# Varying a minibinder against an anti-sigma-factor antagonist

The target is an anti-sigma-factor antagonist from Alphaproteobacteria, or possibly one domain of it, and the binder is a helical protein of 94 residues. All structures and outcomes here are computed predictions that no experiment has verified.

Target sequence: MKYRFDERGDTLYVNVSDVLTFEDHEVFNPVIQEIEDGPAANVVVDLQELKTVDSAGIGLLLLANDRAKKKGKSFKISNLQGHVAVVAELFKFDQLVDVIN

Starting binder: DEEEGIEVLRELLKVLLGDEKDPAERLLVVNALADFANFVFDPGISEEQKEKRRKALREAYRVAKELRKGKSGSRELHEMRQAVIKLMREVMAQ

The two are predicted to dock like this:
Amino acid sequence: MKYRFDERGDTLYVNVSDVLTFEDHEVFNPVIQEIEDGPAANVVVDLQELKTVDSAGIGLLLLANDRAKKKGKSFKISNLQGHVAVVAELFKFDQLVDVIN
Amino acid sequence: DEEEGIEVLRELLKVLLGDEKDPAERLLVVNALADFANFVFDPGISEEQKEKRRKALREAYRVAKELRKGKSGSRELHEMRQAVIKLMREVMAQ
Repeated sequence: MKYRFDERGDTLYVNVSDVLTFEDHEVFNPVIQEIEDGPAANVVVDLQELKTVDSAGIGLLLLANDRAKKKGKSFKISNLQGHVAVVAELFKFDQLVDVIN
Repeated sequence: DEEEGIEVLRELLKVLLGDEKDPAERLLVVNALADFANFVFDPGISEEQKEKRRKALREAYRVAKELRKGKSGSRELHEMRQAVIKLMREVMAQ
């Protein structure tokens, strides 16, 4: 898994790319930390470049959502598409997280 | 194409699950399909291999539809699901 931060105004954009699976829980920790403790009031996780996700990867995104909400931050997922969208749907992800275009 | 393959995957889910309410059976199907979806739509393979995997997906769907016919009991549905999951695992192991 690879990621980039891009902070614009009061919004943190997190581009997550390549693969998001169980093996990525440690690599994902800095993302969680920036969502929780960073200055942005709004978080958008962009999945445009994400190629593969499994159940553990969905869990990491749900954890990020929970941590943002516990800090009173807006959390949204953008560009949930292709077979990644189907995998997310299998775990009812779109009913638990605010998904935008 | 990829969009057609995604539609077949959604239909395969519907056939395997139906109206299943047992959490254990739902999880069995969901986990197996997530693995198969990631196999079929693997971005790291050639277009020729992608098409072969999409053909395998269509075949898994065809087999699932055939095995589902006339089945309504929990044991029969479980056995049908296990058979399709075994097929998908064999495809992924090739």

The binder rests two helices on the target. From helix 1, I6 touches target G82 and H83, L9 meets target V86, L13 meets target L90, and R10 forms a salt bridge with target E89. From helix 2, V30 and A34 cover target F91, N38 hydrogen-bonds to target H83 and the V53 backbone, and F41 leans on the same histidine. Each trial is compared with the best design so far, called the reference.

## Trial 1: F41L

Binder F41, at the end of helix 2, lies against target H83. The complex bearing F41L is likely looser than the reference, so F41 stays. The variant cannot be placed reliably on the target, leaving its contacts unknown. Leucine may lack the flat surface that suits a histidine ring.

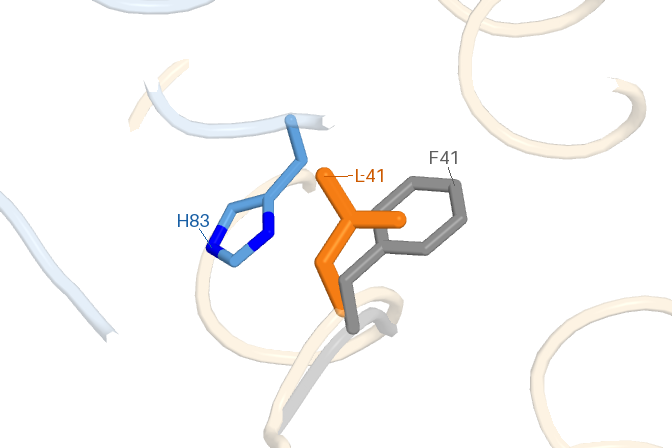
F41L overlaid on the reference pose beside target H83, with the old side chain gray, the new one orange and target residues blue. Each close-up shows one of several predicted models, with close polar atoms joined by dashes; a bond that most other predictions lack is treated as absent in the text.

## Trial 2: P43A

Binder P43, in the loop after helix 2, touches target K51. Adding P43A should leave binding about the same, and the reference stands. Alanine makes no lasting contact with the target, which suggests that the K51 contact contributes little.

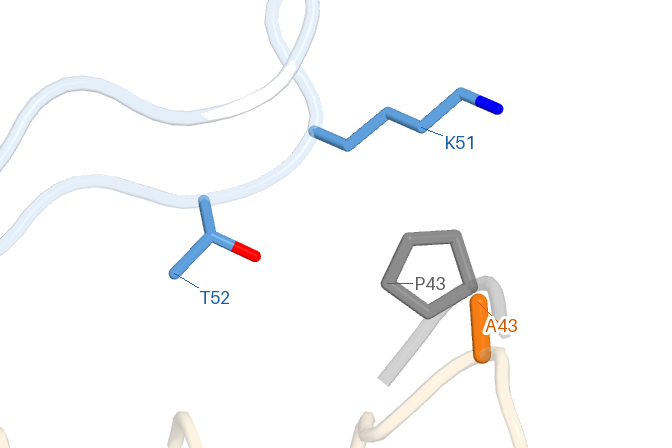
P43A with target K51 and T52.

## Trial 3: D42W

Binder D42, in the same loop, has no consistent partner on the target. The verdict on D42W is a predicted gain, and the mutation joins the reference.

Tryptophan lies across target V19, T21 and T52, probably burying surface that aspartate leaves exposed. Nearby, binder A34 meets target S55, while binder N38 trades its hydrogen bond to the target V53 backbone for contact with target D54. Binder D35 also comes close to D54, a like charge.

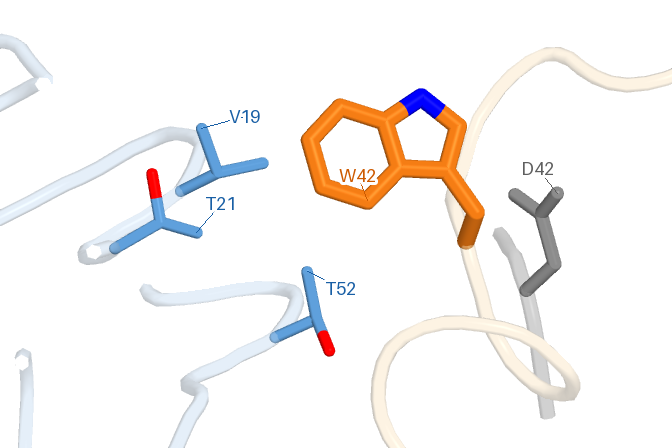
D42W with target V19, T21 and T52.

## Trial 4: V30Q

Binder V30, on helix 2, sits against target L90 and F91. With V30Q, the complex is likely much tighter, and this variant becomes the reference.

Glutamine keeps both contacts and adds a hydrogen bond to the target L90 backbone, while binder R26 settles against target K92. A longer, neutral side chain may suit this spot because it can cover nonpolar surface and still offer a polar tip to the backbone.

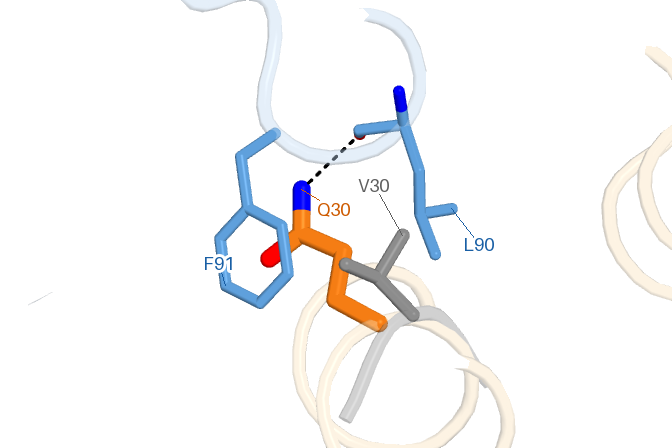
V30Q with target L90 and F91.

## Trial 5: W42H

Binder W42 spans target V19, T21 and T52. Introducing W42H should weaken binding, so tryptophan is kept. Histidine only grazes V19 and T52, although binder P43 gains a contact with target T52. The smaller, more polar ring probably covers too little of the patch.

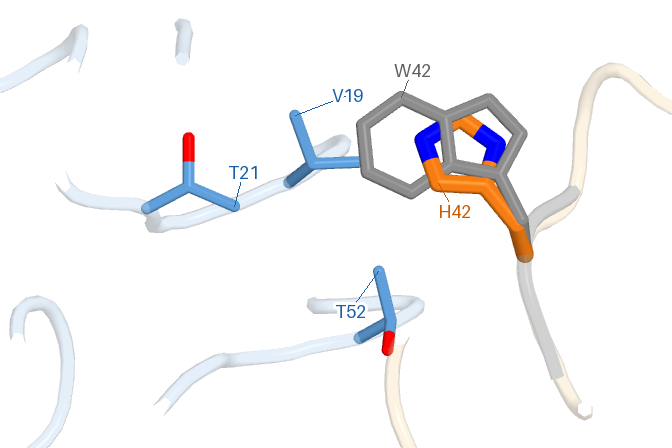
W42H with target V19, T21 and T52.

## Trial 6: L9F

Binder L9, on helix 1, touches target V86. The computed verdict on L9F is a large loss, and leucine stays.

Phenylalanine still meets V86, and binder A34 gains contact with target D54. However, binder D35 loses the hydrogen bonds it makes in the reference to the side chain and backbone of target S55, and binder R26 no longer rests on target K92. The bulkier ring may shift how the binder sits.

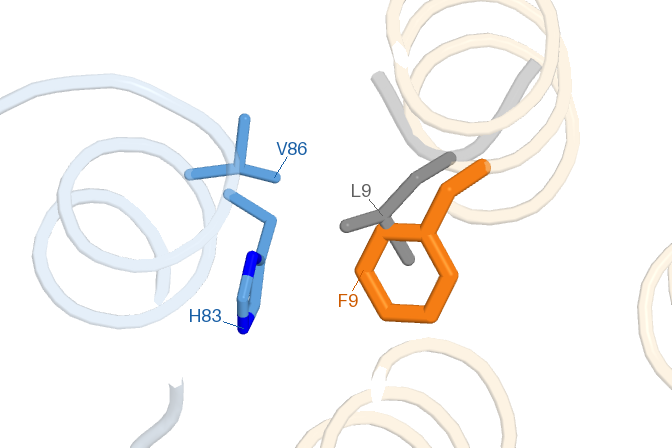
L9F with target H83 and V86.

## Trial 7: Q30E

Binder Q30 contacts target L90 and F91 and hydrogen-bonds to the L90 backbone. The Q30E complex is likely looser than the reference, which is retained.

Glutamate keeps the packing but loses the hydrogen bond, and the contact between binder R26 and target K92 also goes. Though shaped like glutamine, charged glutamate cannot donate a hydrogen bond from its side chain and is probably costly to bury beside nonpolar residues.

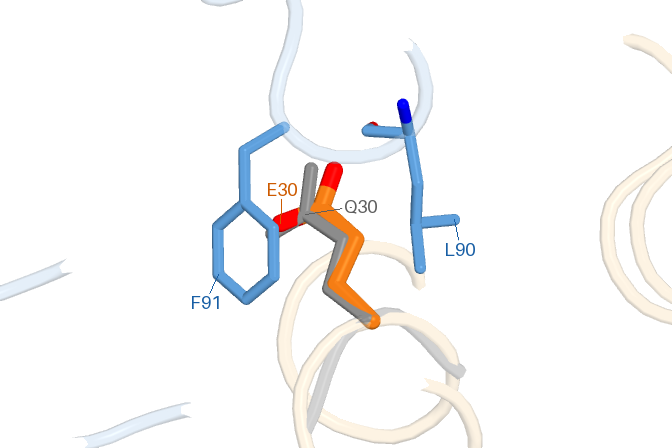
Q30E with target L90 and F91.

## Trial 8: V29F

Binder V29, on helix 2, only brushes target L90. Adding V29F should make binding tighter, and it is carried forward with D42W and V30Q.

The new ring has no stable contact with the target. Instead, binder L17 reaches target L90, and binder R26 gains a hydrogen bond to the L90 backbone as Q30 loses its own. The benefit may be indirect, arising from altered packing among the binder's helices.

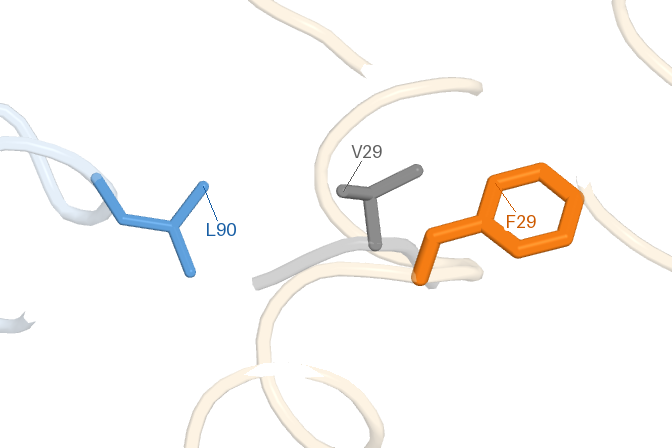
V29F with target L90.

## Trial 9: L9F

Binder L9 still touches target V86, now in a reference containing F29. The verdict on L9F in this setting is a large predicted loss, so the reference holds.

Phenylalanine keeps the V86 contact, and binder Q30, N31 and N38 gain hydrogen bonds to target L90, S55 and V53, respectively. Yet binder L17 and R26 lose their links to target L90. Two similar outcomes suggest that position 9 has little spare room, and that added hydrogen bonds need not offset a poor fit.

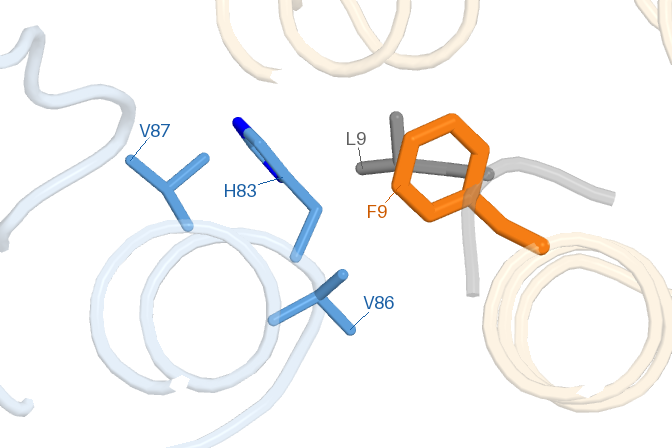
L9F with target H83, V86 and V87.

## Trial 10: N38A

Binder N38, on helix 2, now hydrogen-bonds to target T52 and touches V53 and D54. The complex bearing N38A is likely about as tight as the reference, so N38 remains. Alanine retains only the D54 contact, and binder L17 slips off target L90. The hydrogen bond may be worth little because water can satisfy the same groups.

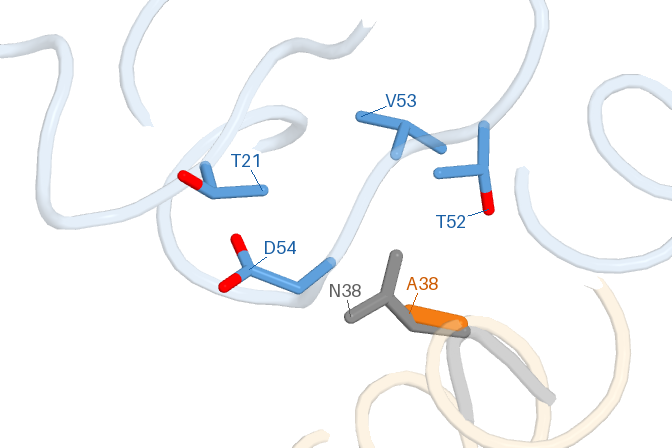
N38A with target T21, T52, V53 and D54.

## Trial 11: R58E

Binder R58 sits on helix 3 and makes no persistent contact with the target. Reversing its charge with R58E should weaken binding, and the mutation is dropped. Glutamate finds no target partner either, while binder L17 loses target L90. That contact also disappears with the neutral N38A, so the contacts do not explain this result.

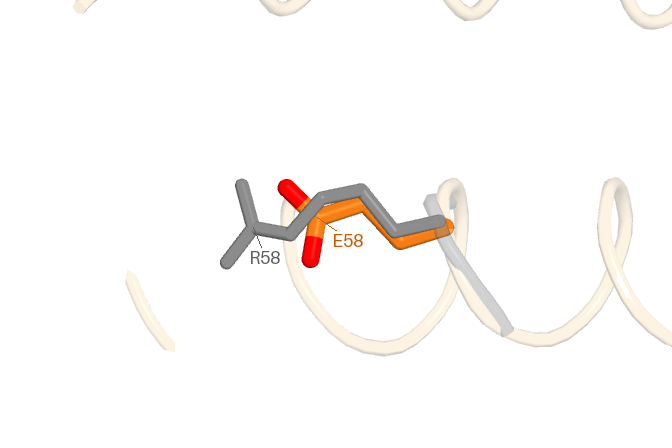
R58E, with no target residue near enough to be drawn.

## Trial 12: F41K

Binder F41 continues to lean on target H83. For F41K, the predicted verdict is a large loss, and phenylalanine is retained. As with leucine, no dependable bound arrangement emerges. Both replacements remove the aromatic ring, and lysine adds a flexible, charged chain that may suit the site still less.

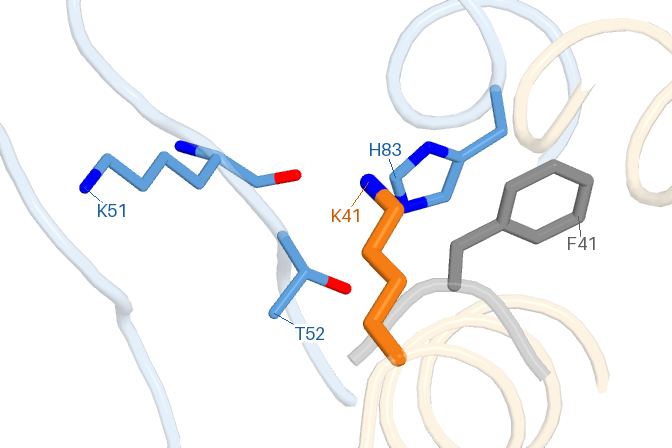
F41K overlaid on the reference pose, with target K51, T52 and H83.

## Trial 13: Q30L

Binder Q30 lies against target L90 and F91, without its earlier hydrogen bond. The complex with Q30L is likely much looser, so glutamine stays.

Leucine touches the same residues, and binder L17 loses target L90, which hardly accounts for so large a change. Since valine also fares worse than glutamine, the site may disfavor branched, wholly nonpolar side chains near the target backbone.

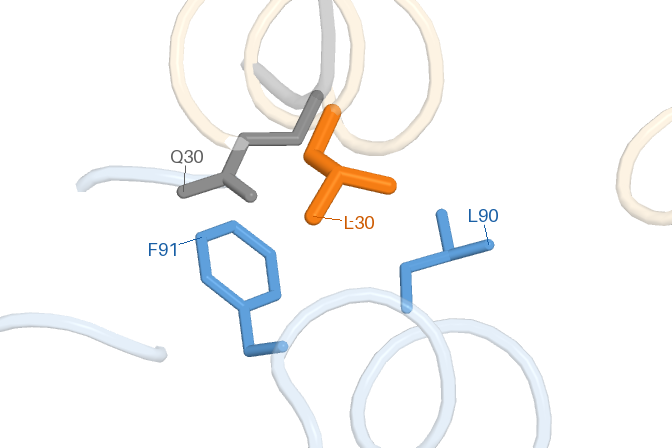
Q30L with target L90 and F91.

## Trial 14: N31Y

Binder N31, on helix 2, touches target S55. Adding N31Y is expected to weaken binding, and the reference is unchanged. Tyrosine keeps the S55 contact and also reaches target F91, so lost contacts are not the explanation. Its large ring may simply be awkward to accommodate.

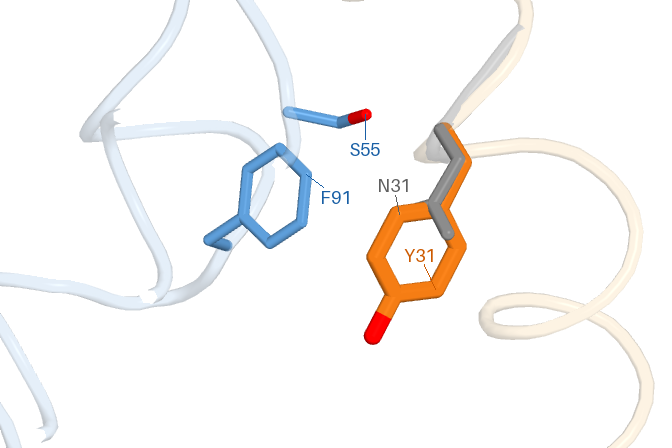
N31Y with target S55 and F91.

## Trial 15: N38S

Binder N38 hydrogen-bonds to target T52 and rests against V53 and D54. The computed verdict on N38S is neutral, and asparagine is kept. Serine, like alanine, touches only D54. Together, the two variants suggest that asparagine's additional contacts are dispensable.

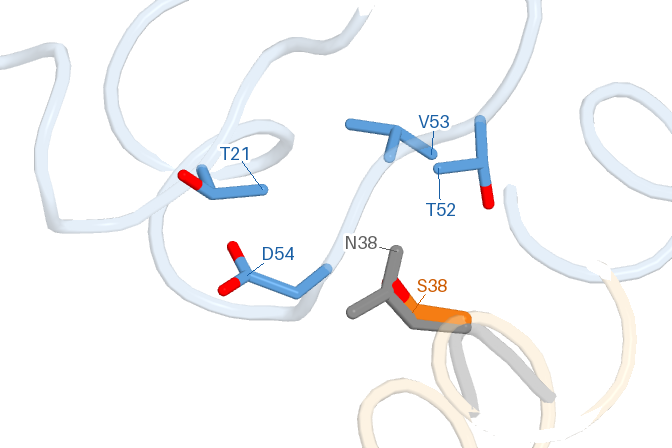
N38S with target T21, T52, V53 and D54.

## Trial 16: A37V

Binder A37, on helix 2, makes only glancing contact with target H83 and V87. The complex bearing A37V is likely far looser, so alanine remains.

Valine presses against both residues, but binder L17 loses target L90 and binder D35 loses its hydrogen bond to the target S55 backbone. The extra methyl groups may wedge the surfaces apart, and valine is also less favorable in a helix than alanine.

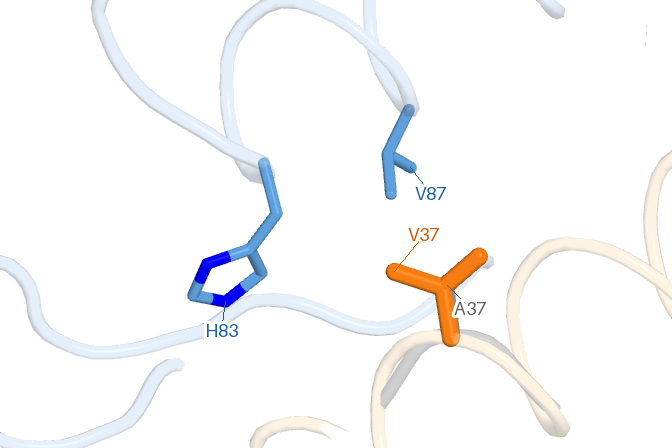
A37V with target H83 and V87.

## The resulting design

The best design carries V29F, V30Q and D42W. It is predicted to bind far better than the starting design, and its interface is modelled with confidence.

Final binder: DEEEGIEVLRELLKVLLGDEKDPAERLLFQNALADFANFVFWPGISEEQKEKRRKALREAYRVAKELRKGKSGSRELHEMRQAVIKLMREVMAQ

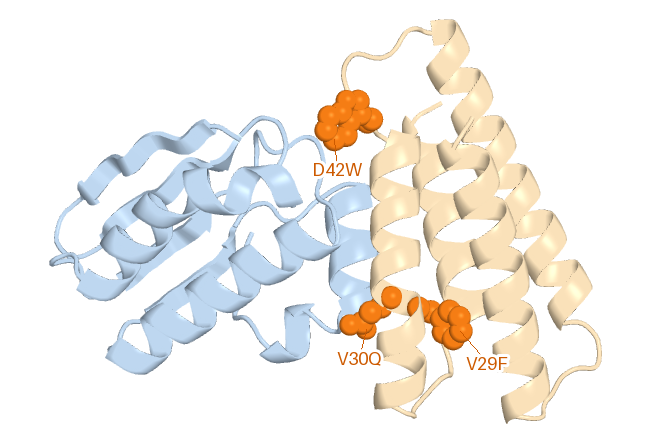
The whole final complex, with the target pale blue, the binder pale orange and binder side chains F29, Q30 and W42 as orange spheres.

## What this target wants from a binder

The predictions favor nonpolar cover for the target's H83, V86, L90 and F91, supplied by binder I6, L9, L13, L17, L33, A34 and F41. Of these, only positions 9 and 41 are varied, and they prefer leucine and an aromatic ring, respectively. Binder D35 adds hydrogen bonds to target S55, though their value is not tested directly.

The predictions also favor a broad aromatic side chain, tryptophan, at binder position 42 over target V19, T21 and T52, and a neutral amide, glutamine, at position 30 beside target L90 and F91. Phenylalanine at binder position 29 appears to help indirectly. Binder positions 38 and 43 tolerate the small residues tried.

The binder changes to avoid, as modelled, are extra bulk at 9, 31 or 37, loss of the ring at 41, a smaller ring at 42, an acidic or branched nonpolar residue at 30, and charge reversal at 58.